Substitutions in a nanobody designed against AriR

The target was the two-component-system connector protein AriR from Erwiniaceae.

Target sequence: MDNGGQKIPVEIHQLIGNVAKELIRSGRSLTLDELTRALHRLSETAKDTAVRERSREIIALLLKRMH

Starting nanobody, numbered sequentially along the chain: QVQLVESGGGLVQAGGSLRLSCAVSGRTSSIFAVGWFRQAPGKEREFVAGIVWSVGTTYVADSAKGRFTISRDNAKNSVYLQMDSLKPEDTALYYCAARVRYLTSSGRIEPIQDYWGQGTQVTVSS

All structures and binding outcomes were predicted from modeled interfaces, and none was measured.

In round 1, the model output for S54R+V55F+Y59F+A98P was greatly impaired binding relative to the starting design. In the binder's CDR2, V55 had rested against target R37 and H40, and Y59 against target A60 and L63, while binder S54 and A98 made only marginal contact. The variant could not be placed reliably on AriR, and the loss could not be assigned to any one substitution.

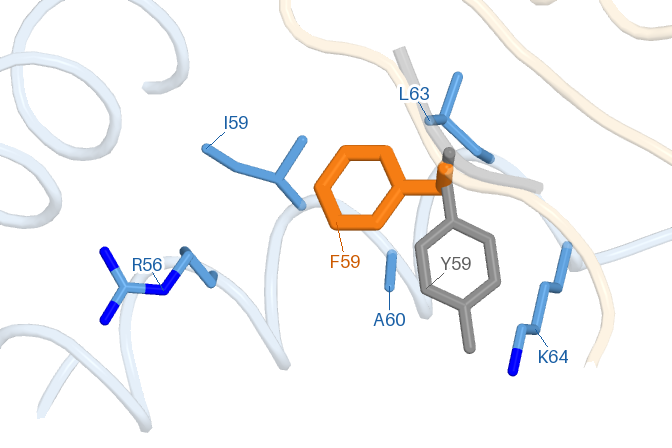
Y59F near target R56, I59, A60, L63 and K64, with the old side chain gray, the new one orange and target residues blue. Here and below, any dashes link polar atoms that lie close in one sampled model; some don't hold up in repeat predictions, and the text doesn't count them.

In round 2, R99K+D114W was a setback for predicted binding. In the binder's CDR3, R99 had hydrogen-bonded to the backbone of target L62 and R65, D114 had done so to that of target H67, and both lay against target M66. No dependable pose emerged. Lysine may bridge backbone groups less well than arginine, and tryptophan lacks aspartate's acceptor oxygens, so either could have been responsible.

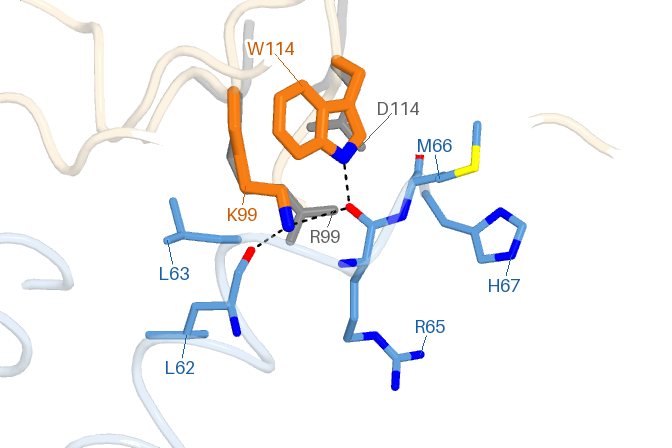
R99K+D114W beside target L62, L63, R65, M66 and H67.

When F32I was applied in round 3, predicted binding fell sharply. Binder F32, in CDR1, had covered the helical target residues L32, T36 and L62. The variant's placement was uncertain, but a smaller, branched side chain plausibly could not span this largely nonpolar patch as the ring had.

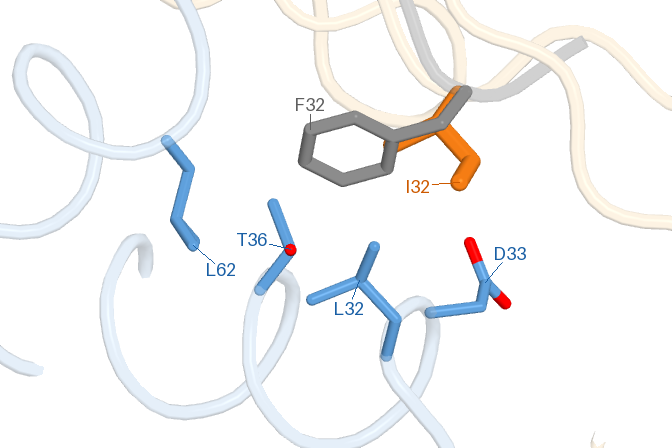
F32I beside target L32, D33, T36 and L62.

For F32L+R101G in round 4, the model returned impaired binding. The pair removed the same ring together with binder R101, a CDR3 residue that had formed a salt bridge with target D33. Without a reliable structure, the new contacts were unknown, and the two effects were not separable.

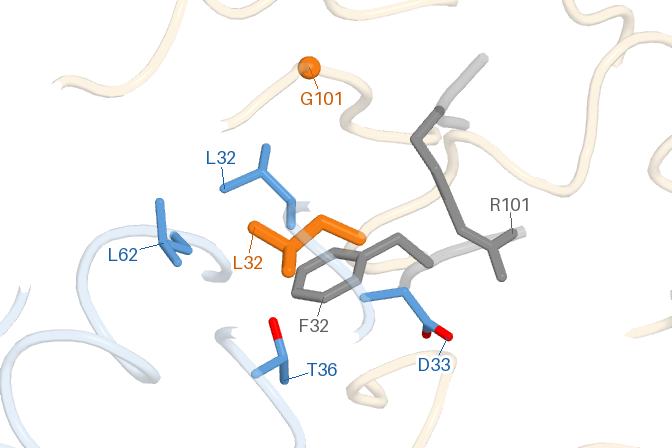
F32L+R101G with target L32, D33, T36 and L62.

F32V, in round 5, counted as a loss for predicted binding. Valine offered target L32, T36 and L62 much less surface than phenylalanine, a likely cause of the decline. The complex was not modeled with confidence, so contacts could not explain why valine fared less badly than isoleucine.

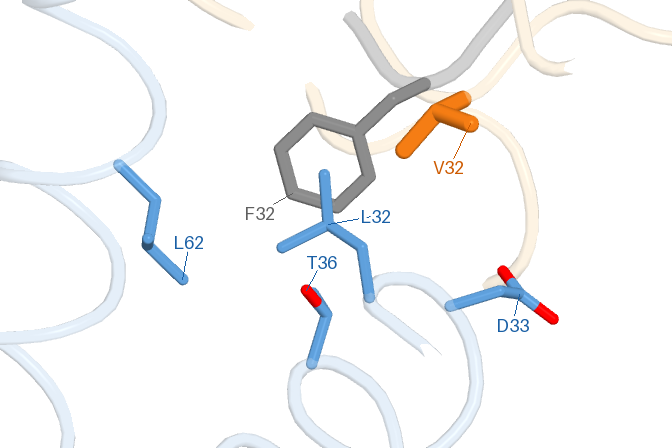
F32V near target L32, D33, T36 and L62.

With F32M in round 6, predicted binding went down, again without a well-defined pose. Methionine is long, flexible and nonpolar, so its shortfall suggested that the patch around target L32 and L62 favored a broad aromatic face over hydrophobicity alone.

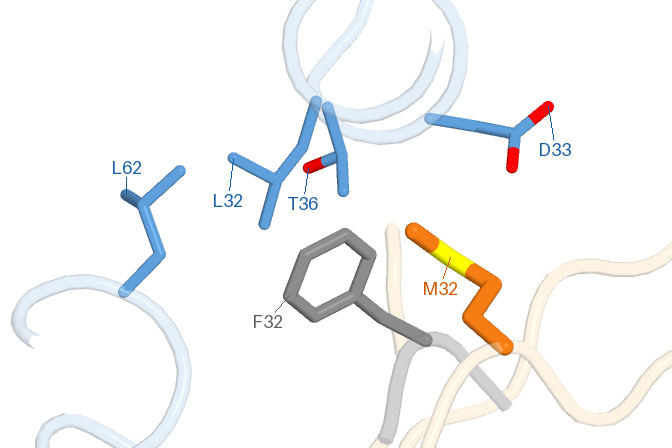
F32M alongside target L32, D33, T36 and L62.

In round 7, the model output for R99L was severely impaired binding. Leucine could in principle still lie against target M66, but its side chain cannot donate hydrogen bonds to the backbone of target L62 and R65. Although the new arrangement was unresolved, this single substitution pointed to arginine's polar end as an anchor.

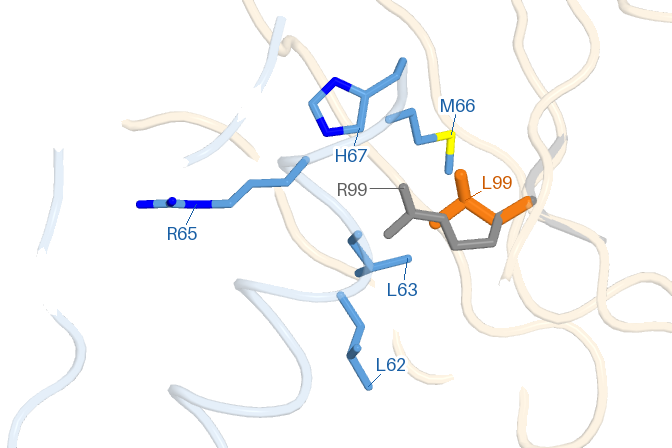
R99L, laid onto the earlier design's pose, with target L62, L63, R65, M66 and H67.

In round 8, V55F+D114Q was unfavorable for predicted binding and gave no trustworthy pose. A ring in place of binder V55 may have crowded target R37 and H40, or the longer, neutral glutamine may have disturbed the hydrogen bond to the target H67 backbone. Neither was tested alone.

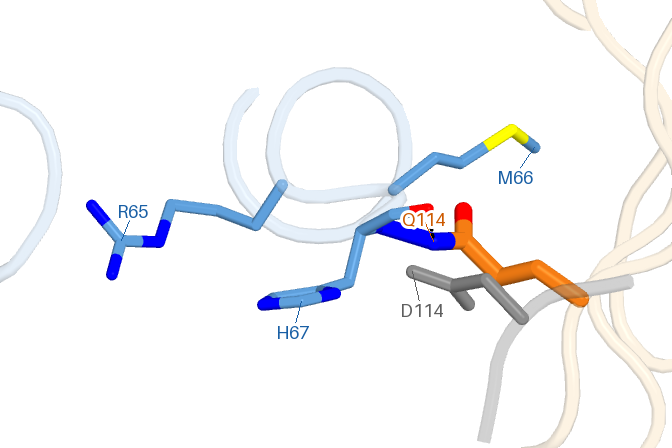
D114Q beside target R65, M66 and H67.

When V34A+G35R+G50T+Y59R was introduced in round 9, predicted binding dropped steeply. Binder V34 and G35 had only grazed target M66, and binder G50 target L63, whereas Y59 had lain against target A60 and L63. Added bulk at the glycines and added charge near these nonpolar residues were both plausible causes, but the variant could not be positioned with confidence. The starting design remained the running best.

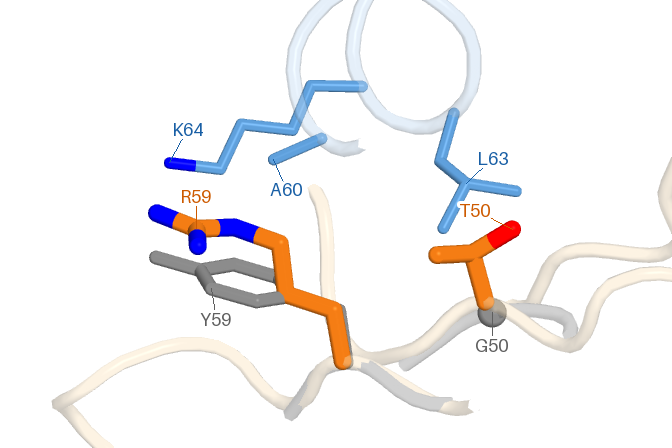
G50T+Y59R, laid onto the earlier design's pose, with target A60, L63 and K64.

For R101I in round 10, the model returned greatly improved binding. The salt bridge to target D33 gave way to packing of the isoleucine against target L32. Elsewhere in CDR3, binder L103, I109 and I112 gained contacts with target L35, I16 and I8, respectively, while binder V52 in CDR2 lost its contact with target L63. The isoleucine apparently let CDR3 settle onto a wider hydrophobic surface, which outweighed the charge pair. This variant became the running best.

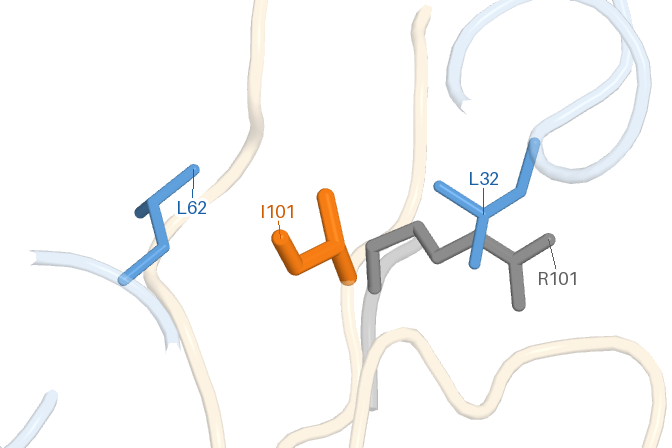
R101I with target L32 and L62, the old binder laid onto the new pose.

In round 11, I51K was roughly neutral for predicted binding compared with the new running best. Both residues at this CDR2 position only brushed target L63, which probably explained why a charge was tolerated. The substitution was not kept.

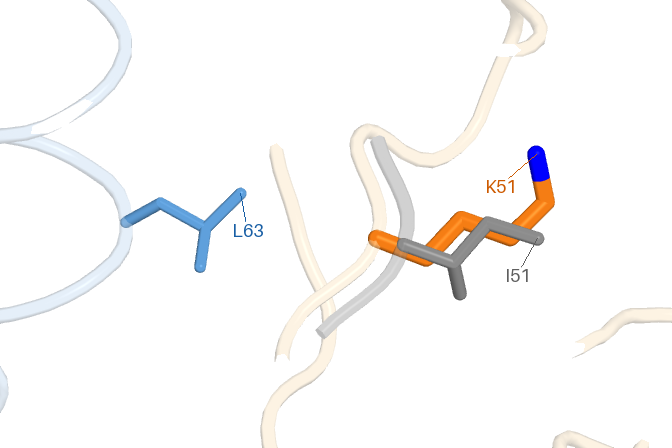
I51K near target L63.

With R99L+D114W in round 12, predicted binding fell far below that of the running best. There, binder R99 hydrogen-bonded to target Q6 as well as to the L62 and R65 backbone, and binder D114 still held the target H67 backbone. No reliable complex was obtained, but the result agreed with the earlier indication that nonpolar bulk could not replace these polar contacts.

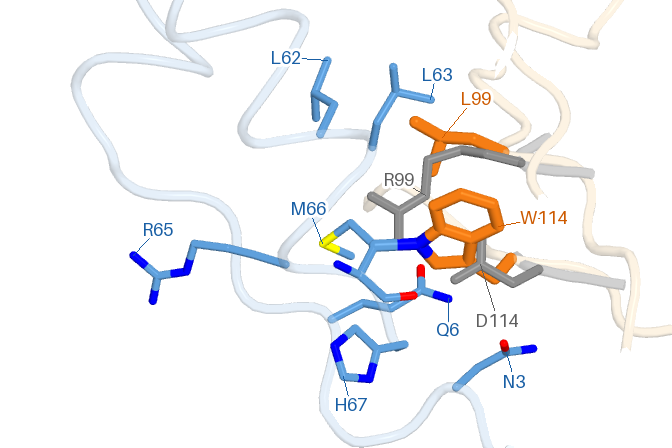
R99L+D114W with target N3, Q6, L62, L63, R65, M66 and H67.

In round 13, the model output for A33G+S54A+T57I+T104S was improved binding. In the binder's CDR2, S54 had contacted target D33 and made a backbone hydrogen bond to target R37, whereas A54 lay against target D33 and T36. T57I exchanged a hydrogen bond to target H40 for packing against it. A33G loosened a CDR1 contact with target L63, which binder F47 also ceased to pack against, and T104S left a faint contact with target L30 unchanged. A less polar CDR2 may have suited this helical face, although no substitution was isolated. All four were carried forward.

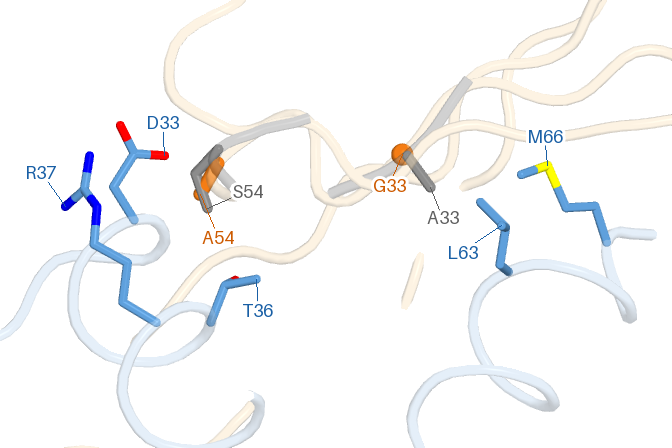
A33G+S54A beside target D33, T36, R37, L63 and M66.

G50L+G107E, in round 14, was a heavy loss for predicted binding. Both glycines had been at the margin of contact; binder L50 now pressed against target L63 and M66, and binder E107 against target A20, I24 and L30. Binder F32, V55 and R99 gained contacts, but framework F37 and F47 lost target K64, and binder Y59 lost target I59. The glutamate may have been costly in such nonpolar surroundings, or the leucine may have wedged the framework away. The pair was discarded.

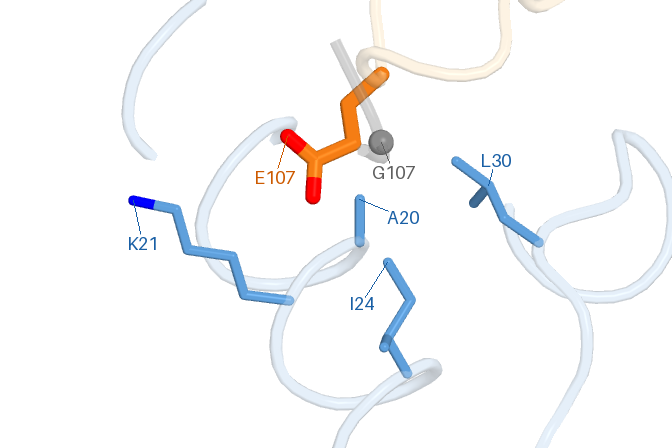
G107E among target A20, K21, I24 and L30.

When Y59W+P111G was applied in round 15, predicted binding rose. Binder W59 met the same target residues as the tyrosine had in the running best: I59, A60, L63 and K64. Position 111 in CDR3 had no persistent target contact before or after, and binder R99 and L103 lost packing against target L62 and L30, respectively. The larger ring may have covered the helix more fully, or glycine may have relaxed CDR3, but the contacts did not settle the cause. Both substitutions entered the running best.

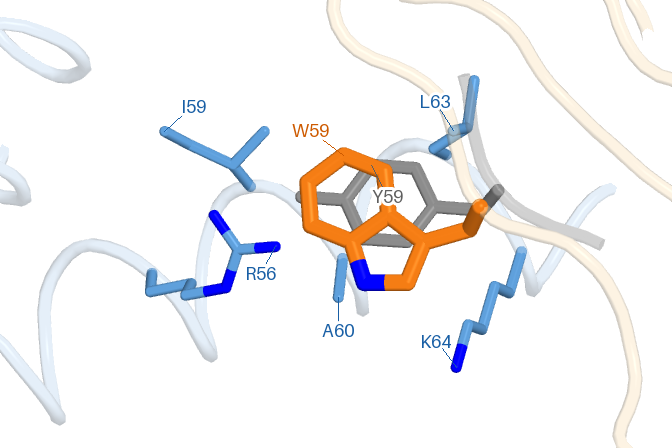
Y59W beside target R56, I59, A60, L63 and K64.

For V34L+A98P in round 16, the model returned strongly impaired binding. Neither binder position had more than glancing contact before or after, yet binder D114 lost its hydrogen bond to the target H67 backbone, and framework W116 lost its packing against that residue. An indirect effect seemed likely, with proline distorting the base of CDR3 or leucine shifting its neighbors. Neither was retained.

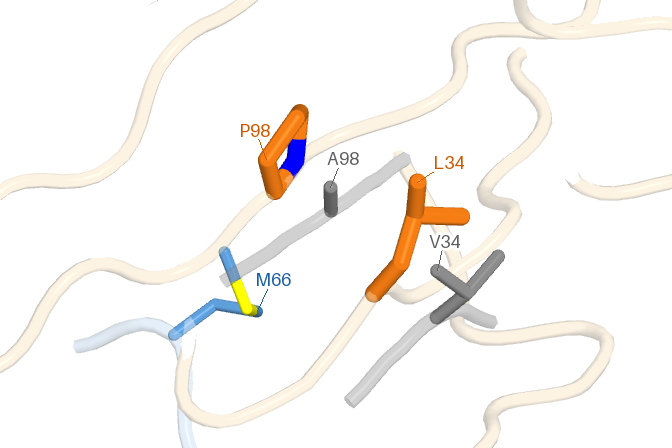
V34L+A98P near target M66.

The best design overall came from round 15 and carried A33G+S54A+T57I+Y59W+R101I+T104S+P111G. Its interface was modeled with confidence, and its predicted binding was far better than that of the starting design.

Final sequence: QVQLVESGGGLVQAGGSLRLSCAVSGRTSSIFGVGWFRQAPGKEREFVAGIVWAVGITWVADSAKGRFTISRDNAKNSVYLQMDSLKPEDTALYYCAARVIYLSSSGRIEGIQDYWGQGTQVTVSS

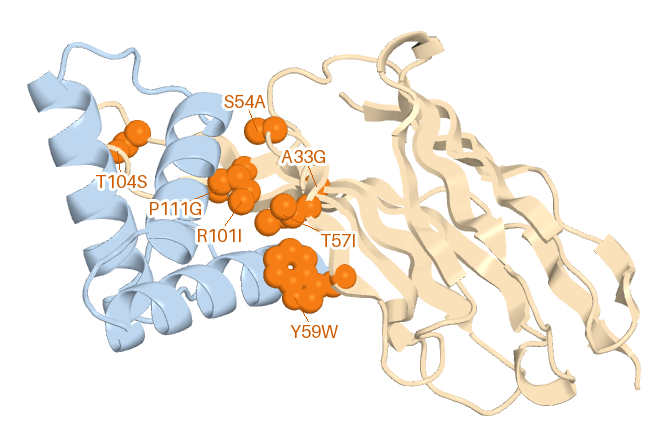
The final complex, with the target pale blue, the binder pale orange and side chains that differ from the start as orange spheres.

Taken together, the predictions favored a binder that covered AriR's helices with nonpolar side chains and held its C-terminal backbone with hydrogen bonds. Phenylalanine was preferred at binder position 32 and isoleucine at 101, both against target L32 and L62, with binder L103 and I109 extending the hydrophobic surface to target L35 and I16. In CDR2, the favored combination placed A54, V55 and I57 along the target helix from D33 to H40, and a large aromatic residue, W59, over target I59 to K64, although the new residues there were tested only in groups. The polar anchors were binder R99 and, less certainly, D114, while framework F37, F47 and W116 supplied aromatic packing around target K64, M66 and H67.

The predictions disfavored aliphatic replacements for binder F32 and the loss of arginine at 99. On the evidence of combined substitutions only, they also argued against proline at binder position 98, larger residues at glycines 35 and 50, and a charge at 107 facing nonpolar target residues.